The binder, an antibody Fv, covered a mixed surface on a CBS domain-containing protein from Nitrospirales: an N-terminal loop bearing both basic and acidic side chains, a partly hydrophobic helix face, and the end of a nearby strand with its adjoining turn. All structures and binding effects described here were computed, and however reasonable they seem, none was measured.

Target sequence: MATRVVTIEMDDSLEVVRDIFKKVRFHHLLVVDNQKLVGIISDRDMLKAVSTFVGTMSETTRDRATLNKRAHQIMSHHPVTVCSSCSLQEAAQLMLARGVSCLPVTTKNGEVLGIVTWKDVLRAVLDFDGFTDVS

Starting Fv: VH: DVQLQESGPGLVKPSQSLSLTCSVTGYSITGNAYWSWIRQFPGNKLEWMGYIRSSGSTNFNPSLKSRFSITRDTSKNQFFLKLNSVTTEDTATYYCTRVDRAINAMDFWGQGTSVTVSS VL: DIQLTQTTSSLSASLGDRVTISCRASQDISIILNWYQQKPDGTVKLLIYYASNLHSGVPSRFTASGSGRDYSLAISNLEQEDIATYFCQQYDIFYTTFGGGTKLEIK

Computed backbone of the complex, before any changes:
């Protein structure tokens, strides 16, 4: 269920965050401090934080400086998490109850193990329905 | 053009400390990158030892944590390995590398320096 | 920790051949798997990052793929300069591991 994910650190710049999102198909990055989860950044969060003028003919030095923001300045703090023993049903119910599309998976000490997304939930449902035991 | 070069003694006696220098040209070690040490044992096995971040904070392989440290001198654009209480099992080729944070890979490696731990 | 297994420790092929080198992780990993080339003189170069992305300056005859636990590197139209040992690496900012390597010989 849990998958390893790209993690970043609190003091990583938004330039690094943007460049990672350009290279991967992930929509979320987990922010860590001393190996413990402290936040989450979506690609949408990153886009909101970067000046729309970066890379355009109207770009100023101040627009480009938005890339110097740090991960901790734009991340969602205290994300909702689950443990590795959490069932798929429990994770899906928590996503619905809290209105989140992904749940970091952590140890009881807060160390990152991976992430569970709605895509993971849907795949598990579809794989189960693909077996003949339902018929 | 980013270049890394390891230097230091090729022979160290057991129980002493191993110290190595990585000299970096073409990129500041305070830039958006991490700087790491990797060693290759006889028989080709590679082991990541740890890295120092652009901020100066460090992270180490748990197997080495009490014996191993990384420091730097930003004015010389160098970072350093120190491994205490060496044994013959620390005989290896030592590489310094740059970690590109956008691709999360070691995109530049030094030539490597051979270190033998022997009486 | 995550162990990477390259079951083929050495392989021999002829110039112009296509070869595939495998890397298997002890558990599911995302696409954060890299490939490196180590020449006989000890020189190491990055070939592939994020499982399938070709690093700048690497010939297009190198390709790679994989997901979950199973990853592979393919080399087409083998050339003499491809004599090397190839390593996979799982990267994580907390801990990274390498496969045991696959030595490629041309003949």
């Amino acid at each position: 269920m849990a998958t390893r994910v790209v993690t970043i650190e609190m003091d990583d710049s938004l330039e690094v965050v943007r460049d990672i999102f350009k290279k991967v198909r992930f929509h979320h990055l987990l922010v860590v401090d001393n190996q413990k989860l402290v936040g989450i950044i979506s690609d949408r969060d990153m886009l909101k934080a970067v000046s729309t003028f970066v890379g355009t003919m109207s770009e100023t030095t101040r627009d480009r400086a938005t890339l110097n923001k740090r991960a901790h300045q734009i991340m969602s703090h205290h994300p909702v998490t689950v443990c590795s023993s959490c069932s798929l049903q429990e994770a899906a119910q928590l996503m619905l109850a809290r209105g989140v599309s992904c749940l970091p998976v952590t140890t009881k000490n807060g160390e990152v193990l991976g992430i569970v997304t709605w895509k993971d939930v849907l795949r598990a449902v579809l794989d189960f329905d693909g077996f003949t035991d339902v018929s | 053009d980013v270049q890394l070069q390891e230097s230091g003694p090729g022979l160290v006696k057991p129980s002493q400390s191993l110290s190595l220098t990585c000299s970096v040209t073409g990129y500041s070690i305070t830039g958006n990158a991490y700087w790491s040490w990797i060693r290759q044992f006889p028989g080709n096995k590679l082991e990541w030892m740890g890295y120092i971040r652009s901020s100066g904070s460090t992270n180490f392989n748990p197997s080495l944590k009490s014996r191993f440290s990384i420091t730097r001198d930003t004015s010389k654009n160098q970072f350093f390995l120190k491994l205490n209480s060496v044994t013959t099992e620390d005989t290896a080729t030592y590489y310094c590398t740059r970690v590109d944070r956008a691709i999360n890979a070691m995109d530049f490696w030094g030539q490597g320096t051979s270190v033998t731990v022997s009486s | 920790d995550i162990q990477l297994t390259q079951t083929t420790s050495s392989l021999s092929a002829s110039l112009g051949d296509r070869v595939t080198i495998s890397c298997r992780a002890s558990q599911d990993i995302s696409i954060i798997l890299n490939w490196y080339q180590q020449k006989p003189d000890g020189t190491v170069k990055l070939l592939i990052y994020y499982a399938s992305n070709l690093h700048s300056g690497v010939p297009s005859r190198f390709t790679a793929s994989g997901s979950g636990r199973d990853y592979s590197l393919a080399i087409s139209n083998l050339e003499q300069e491809d004599i090397a040992t190839y390593f996979c690496q799982q990267y994580d900012i907390f801990y990274t591991t390498f496969g045991g390597g696959t030595k490629l010989e041309i003949k």

Binder residues carry H: for the heavy chain or L: for the light chain, and target residues have no prefix. Numbering is sequential along each chain and follows no antibody scheme.

In the starting model, H:Arg53 formed a salt bridge with Glu9, H:Arg101 with Asp12, and L:Asp92 with Arg4. Light-chain tyrosines lay against the helix around Lys23, while CDR-L3 reached Val32 and Gln35. Each design was made from the current lead, initially this Fv, and compared with it.

## Design 1

With L:Ile29→Val + L:Tyr50→Leu + L:Asp92→Ile, predicted affinity fell sharply. L:Tyr50 had rested on Lys23 and Val24, and L:Asp92 had paired with Arg4, which L:Ile29 only grazed. The variant could not be placed reliably on the target, so its contacts were unknown, but leaving Arg4 without its countercharge was a plausible cost.

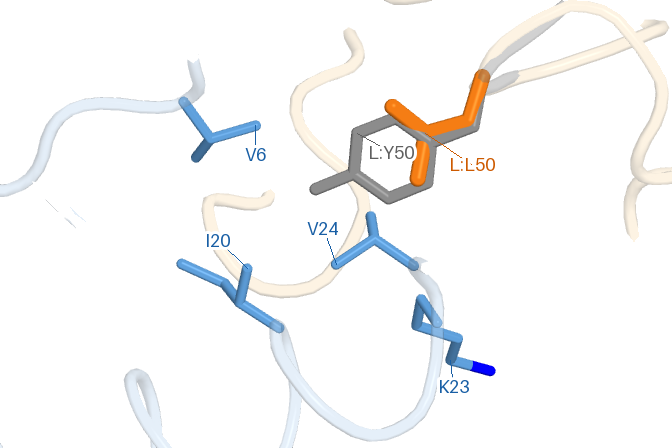
L:Tyr50→Leu overlaid on the lead's pose, with the old side chain in gray, the new in orange, and target Val6, Ile20, Lys23 and Val24 in blue. These views use one predicted model apiece and draw its polar contacts as dashes; some don't hold up in repeat predictions, and the text doesn't count them.

## Design 2

H:Tyr34→Phe + H:Asn104→Phe + L:Ile93→Phe gave a much poorer predicted binder. The first mutation removed the hydroxyl suited to hydrogen bonding with Glu9. The others put rings where H:Asn104 had skirted Val6 and Ile20 and where L:Ile93 had fitted against Thr7, Glu9 and Val32. Crowding was possible, though no dependable structure emerged to show it.

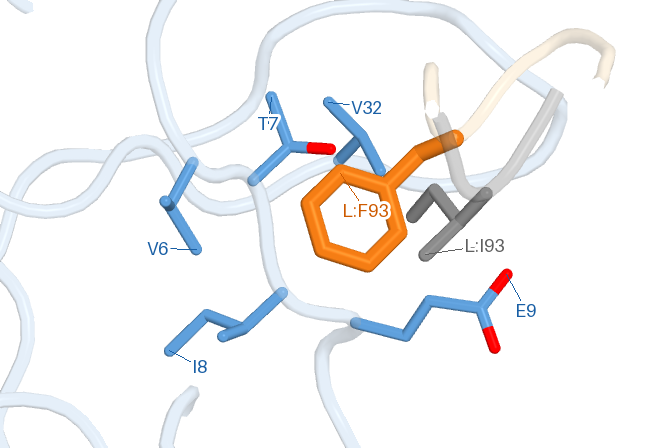
L:Ile93→Phe superimposed on the lead's pose near Thr7, Glu9 and Val32.

## Design 3

The combination H:Asn32→Arg + H:Tyr34→Arg + H:Asn59→Tyr was predicted to destabilize the complex severely. The original residues had respectively touched Val16, hydrogen-bonded to Glu9 and brushed Gln35. Arginines might seem suited to this acidic neighborhood, but charge pairing also requires room and the proper geometry. The binding mode became uncertain, leaving the cause open.

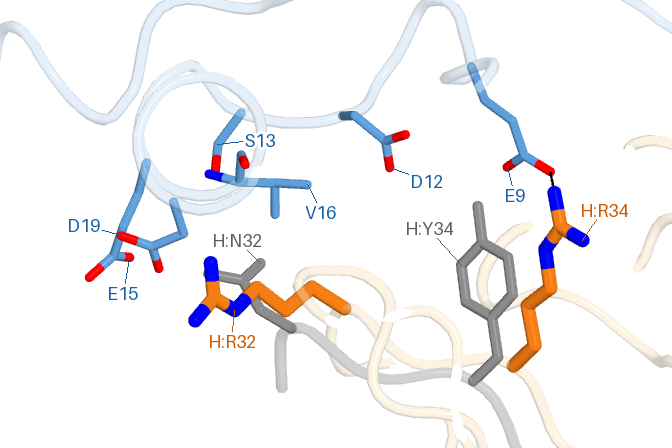
H:Asn32→Arg + H:Tyr34→Arg with Glu9, Asp12, Glu15, Val16 and Asp19.

## Design 4

Predicted binding was far weaker after H:Arg53→Lys + L:Tyr49→Ile + L:Ile93→Val. Each mutation shortened a contacting side chain: H:Arg53 had met Glu9, L:Tyr49 had met Lys23, and L:Ile93 had lain among Thr7, Glu9 and Val32. Lysine keeps arginine's charge but lacks its broad, planar hydrogen-bonding group. Lost reach may have mattered, although the new arrangement was unresolved.

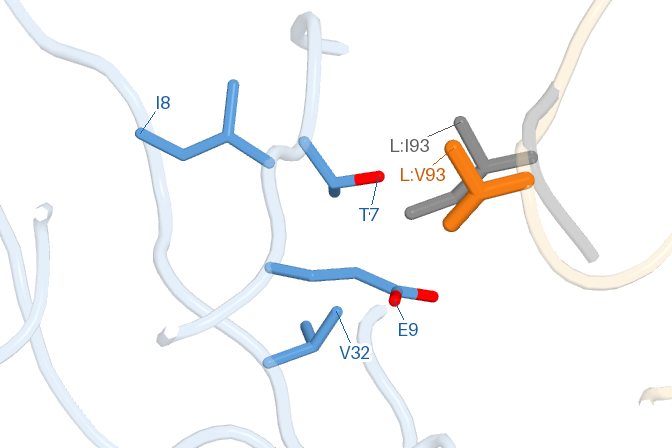
L:Ile93→Val beside Thr7, Ile8, Glu9 and Val32.

## Design 5

H:Arg53→Tyr + H:Arg101→Tyr lowered predicted affinity greatly. The arginines had neutralized Glu9 and Asp12, with H:Arg101 also leaning on Val16. Tyrosine can donate a hydrogen bond to a carboxylate but offers no positive charge, which probably helps explain why no credible complex was obtained.

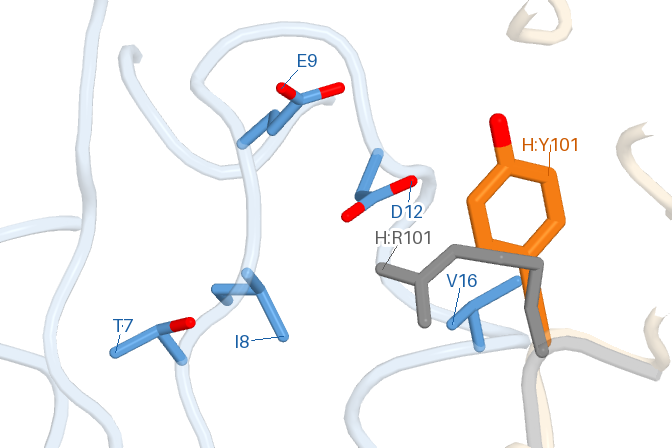
H:Arg101→Tyr laid over the lead's pose near Glu9, Asp12 and Val16.

## Design 6

After H:Tyr34→Gln + H:Ile103→Gln, predicted affinity was essentially unchanged, and the starting Fv remained the current lead. H:Gln34 preserved the hydrogen bond to Glu9, whereas H:Gln103 gave up the isoleucine's contact with Lys23. Elsewhere, H:Asn32 left Val16, while L:Gln90 and the backbone of L:Tyr91 gained hydrogen bonds to Arg4. Gains and losses apparently balanced.

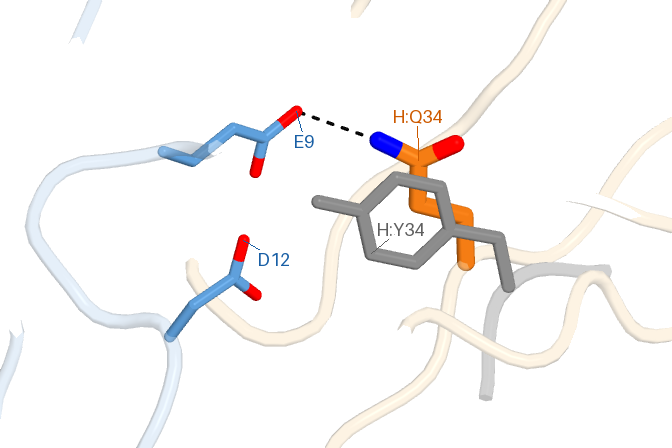
H:Tyr34→Gln next to Glu9 and Asp12.

## Design 7

H:Tyr51→His + H:Ala102→Gln + H:Ile103→Trp was predicted to weaken binding drastically. H:Tyr51 had scarcely reached Glu9, but H:Ala102 and H:Ile103 had sat directly against the helix at Asp19 and Lys23. Enlarging both neighbors may have overfilled that space, an inference that lacked a trustworthy model of the variant.

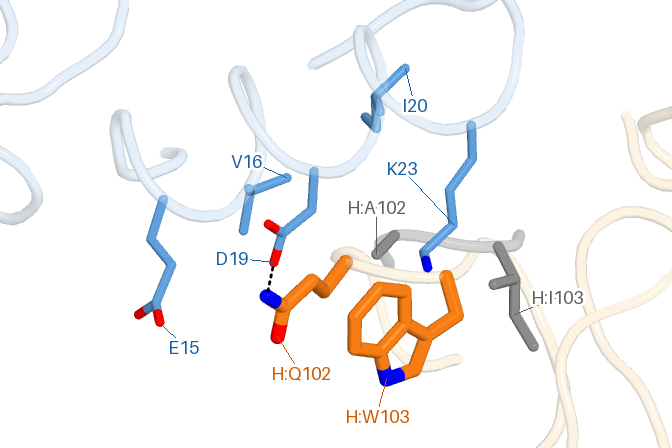
H:Ala102→Gln + H:Ile103→Trp with helix residues Val16, Asp19, Ile20 and Lys23.

## Design 8

L:Gln27→Gly + L:Asp92→Gly + L:Ile93→Arg produced a steep fall in predicted affinity. L:Gln27 had been marginal to Arg4, but L:Asp92 had been its ionic partner. Removing that acid and replacing the adjacent isoleucine with a cation could have turned attraction into repulsion, and the glycines may have loosened the loops. The new contacts could not be established.

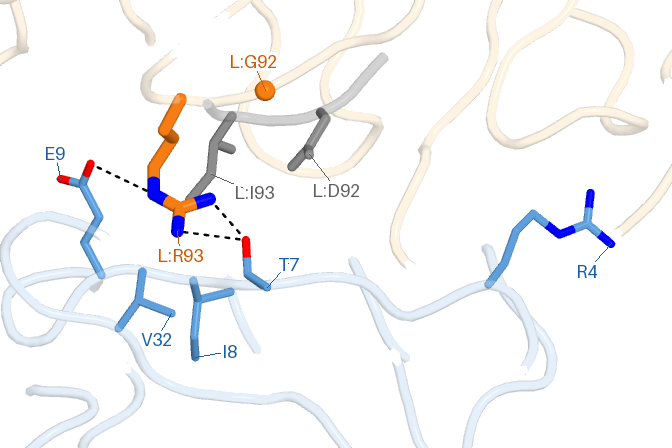
L:Asp92→Gly + L:Ile93→Arg near Arg4, Thr7, Glu9 and Val32.

## Design 9

The design carrying H:Ala102→Gly + H:Asn104→Leu + L:Ile93→Asn was a far poorer predicted binder. It lost the methyl group that had met Asp19, placed leucine at a position bordering Val6 and Ile20, and made a nonpolar neighbor of Thr7, Glu9 and Val32 polar. With no well-defined complex, the loss could not be assigned to any one mutation.

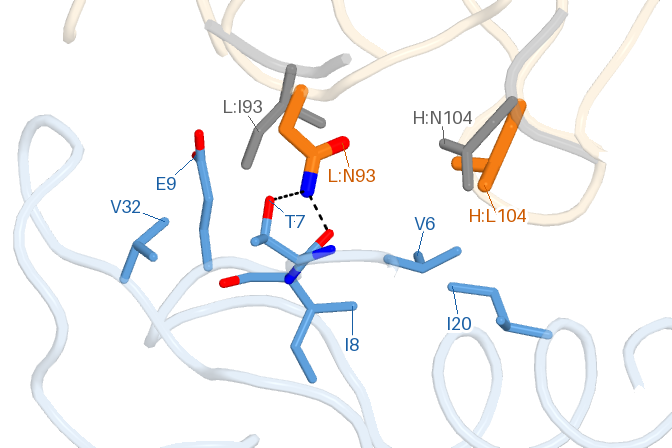
H:Asn104→Leu + L:Ile93→Asn with Val6, Thr7, Glu9, Ile20 and Val32.

## Design 10

With H:Ser54→Phe + L:Phe94→Tyr, predicted affinity rose, and this design became the current lead. H:Phe54 lay against Asp11, where serine had made no lasting contact. L:Tyr94 retained the ring's packing against Val32 and Gln35 and added hydrogen bonds to Glu9 and the Gln35 backbone. Nearby, L:Ser30 settled against Arg4 and L:Ile93 slipped off Thr7. Adding polar bonds without sacrificing packing was a likely benefit, although either mutation could have supplied the gain.

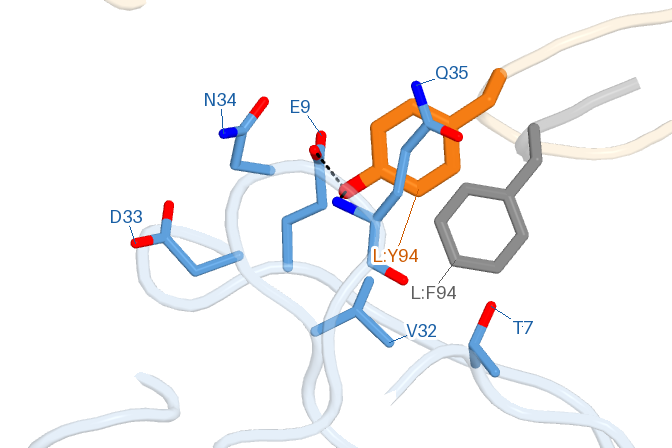
L:Phe94→Tyr among Glu9, Val32, Asn34 and Gln35.

## Design 11

L:Ser30→Gly + L:Asn53→Leu + L:Ile93→Asn was predicted to strengthen binding, and all three mutations were carried forward. L:Leu53 packed against Lys23, which asparagine had hardly reached, perhaps exploiting the lysine's hydrocarbon stem. Other contacts receded: L:Gly30 no longer held Arg4, L:Asn93 merely skimmed Thr7 where isoleucine had met Ile8 and Glu9, and H:Arg53 lost its packing against Glu9. The contacts therefore explained the gain only in part. L:Ile93→Asn had also appeared in design 9, showing how little a combined result says about one member.

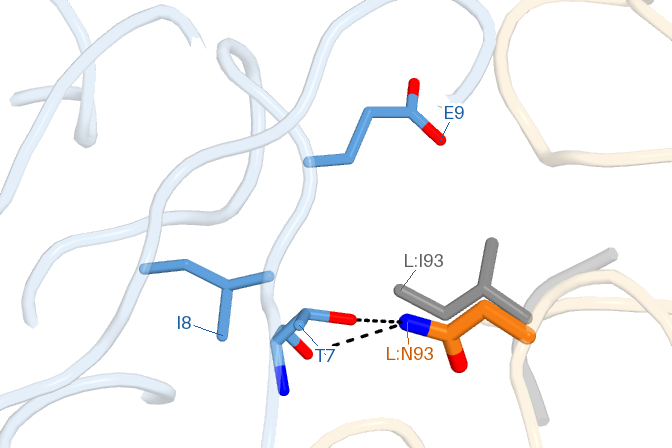
L:Ile93→Asn alongside Thr7, Ile8 and Glu9.

## Design 12

H:Asn32→Thr + L:Asn93→Leu + L:Tyr94→Met made predicted binding weaker. H:Asn32 had by now been hydrogen-bonding to Asp12 and Ser13 and touching Val16, and threonine kept none of this. L:Met94 still met Gln35 but lost both Val32 and the bond to the Gln35 backbone. New packing of L:Leu93 against Glu9 apparently did not compensate.

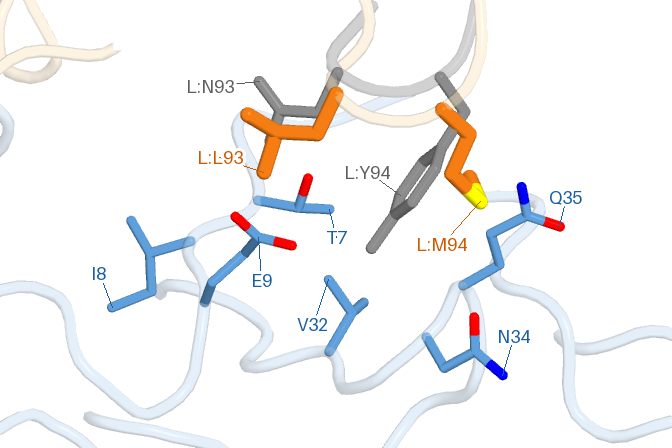
L:Asn93→Leu + L:Tyr94→Met near Glu9, Val32 and Gln35.

## Design 13

H:Tyr34→Trp + L:Ile29→Val + L:Ile32→Leu yielded a better predicted binder, which took over as the current lead. H:Trp34 packed against Glu9 in place of the tyrosine's hydrogen bond. L:Val29 stayed at the fringe of Arg4, L:Leu32 maintained contact with Val6, and L:Ile31 now reached Val6 too. The broader ring or a snugger hydrophobic fit around Val6 may have helped, but their effects were not separated.

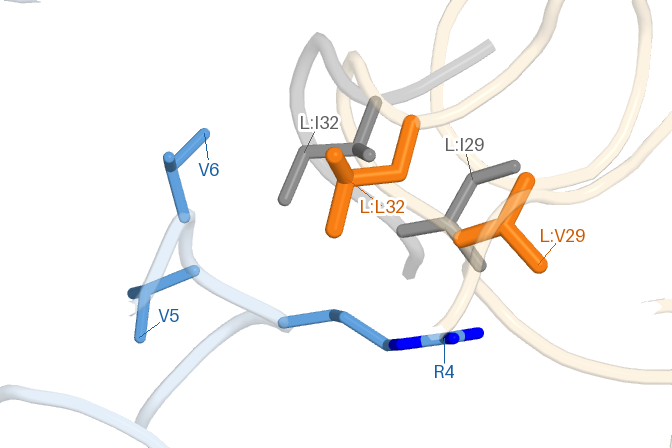
L:Ile29→Val + L:Ile32→Leu beside Arg4, Val5 and Val6.

## Design 14

Predicted affinity fell a long way with H:Arg53→Tyr + L:Tyr94→Leu. H:Tyr53 found no stable contact to replace the salt bridge to Glu9. L:Leu94 still touched Gln35 but lost Val32 and the hydrogen bonds to Glu9 and the Gln35 backbone. Glu9 was thus deprived of polar partners from both chains, a likely reason for so large a penalty.

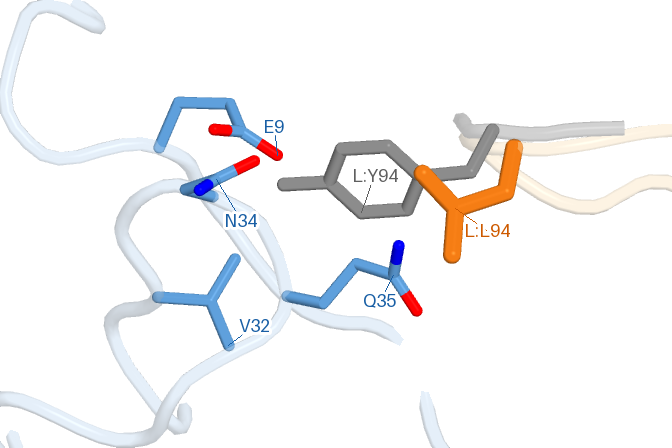
L:Tyr94→Leu with Glu9, Val32, Asn34 and Gln35.

## Design 15

Together, L:Leu32→Tyr + L:Asp92→Ser + L:Tyr94→Gly were predicted to destabilize the complex. L:Tyr32 kept Val6 and added a hydrogen bond to the Thr7 backbone, but L:Ser92 abandoned Arg4, and L:Gly94 retained only a faint touch on Gln35. Elsewhere, H:Asn32 gained Val16 and L:Ile31 gained Arg4, while L:Tyr50 left Lys23 and L:Gln90 lost its bond to Arg4. The missing salt bridge and ring probably outweighed the additions.

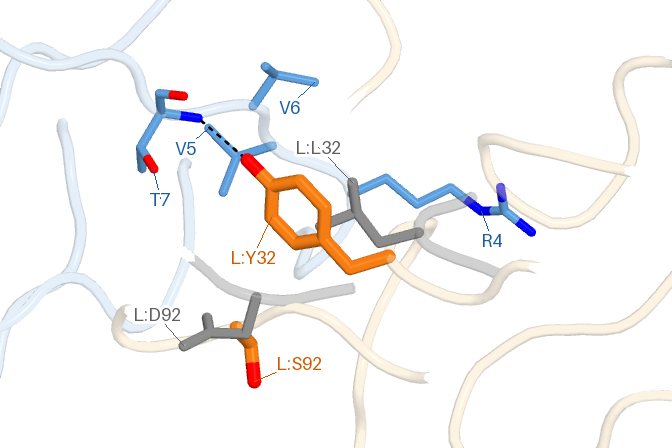
L:Leu32→Tyr + L:Asp92→Ser along Arg4, Val5, Val6 and Thr7.

## Design 16

For H:Asn32→Leu + H:Arg101→Asn + L:Val29→Trp, predicted binding was much weaker. Leucine's side chain could not reproduce a hydrogen bond to Ser13, and asparagine lacked the charge and length with which H:Arg101 had engaged Asp12 and Val16. Tryptophan might also have strained CDR-L1 near Arg4, though the modelled complex was too uncertain to tell.

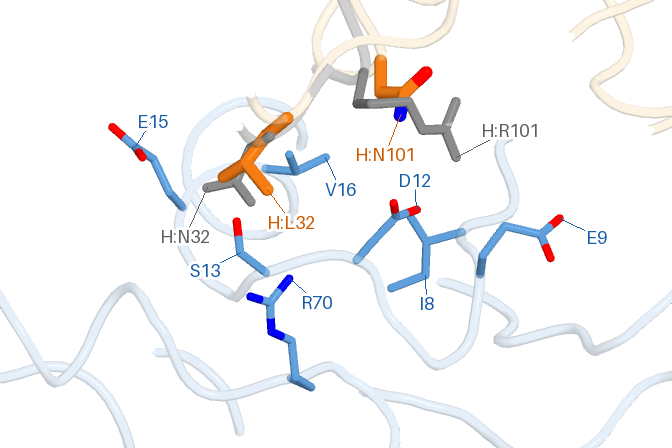
H:Asn32→Leu + H:Arg101→Asn near Asp12, Ser13 and Val16.

## Design 17

H:Trp34→Tyr + H:Arg101→Gln + L:Gly30→Asp was predicted to weaken binding greatly. No convincing placement on the target was found. Tyrosine had served beside Glu9 in earlier leads, so suspicion fell more on the other mutations: neutral glutamine could not form the salt bridge to Asp12, and aspartate, despite nearby Arg4, may have disturbed a loop that glycine suited.

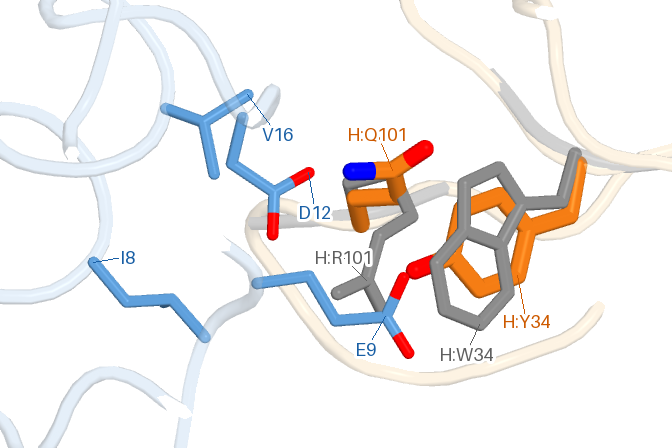
H:Trp34→Tyr + H:Arg101→Gln overlaid on the lead's pose with Glu9, Asp12 and Val16.

## What the predictions favored

Design 13 was the best overall, with far stronger predicted binding than the starting Fv. It carried H:Tyr34→Trp + H:Ser54→Phe + L:Ile29→Val + L:Ser30→Gly + L:Ile32→Leu + L:Asn53→Leu + L:Ile93→Asn + L:Phe94→Tyr.

Final sequence: VH: DVQLQESGPGLVKPSQSLSLTCSVTGYSITGNAWWSWIRQFPGNKLEWMGYIRFSGSTNFNPSLKSRFSITRDTSKNQFFLKLNSVTTEDTATYYCTRVDRAINAMDFWGQGTSVTVSS VL: DIQLTQTTSSLSASLGDRVTISCRASQDVGILLNWYQQKPDGTVKLLIYYASLLHSGVPSRFTASGSGRDYSLAISNLEQEDIATYFCQQYDNYYTTFGGGTKLEIK

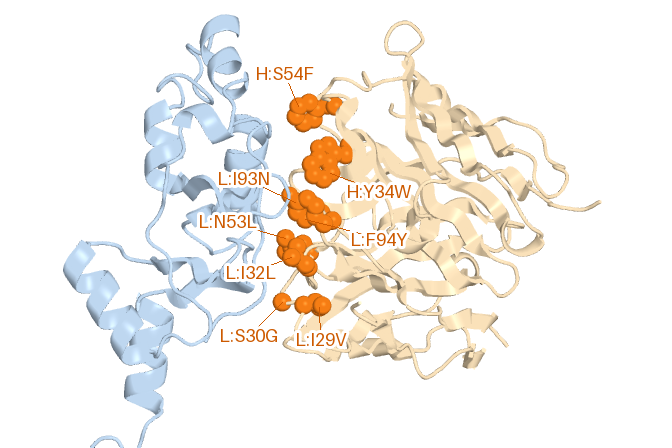
The final complex, with the target in pale blue, the binder in pale orange, and side chains that differ from the start as orange spheres.

Because mutations always came in groups, the preferences of single positions remained inferences. The most consistent was for matched charges along the target's N-terminal loop: H:Arg53 opposite Glu9, H:Arg101 opposite Asp12, and L:Asp92 opposite Arg4. Every design that replaced one of these lost predicted affinity, even when lysine stood in for arginine. The predictions also favored L:Tyr94, which combined aromatic packing against Val32 and Gln35 with hydrogen bonding.

Around these anchors, the favored surface offered rings at H:Trp34 and H:Phe54 against Glu9 and Asp11, aliphatic L:Ile31 and L:Leu32 over Val6, L:Tyr49 and L:Tyr50 along the helix at Lys23, and a small polar H:Asn32 beside Ser13. Positions H:34, H:103 and L:93 allowed some variation, depending on the accompanying mutations. The predictions argued against removing the paired charges, exchanging L:Tyr94 or the helix-facing tyrosines for nonaromatic residues, introducing arginines together in CDR-H1, and enlarging neighboring CDR-H3 side chains where they met the helix.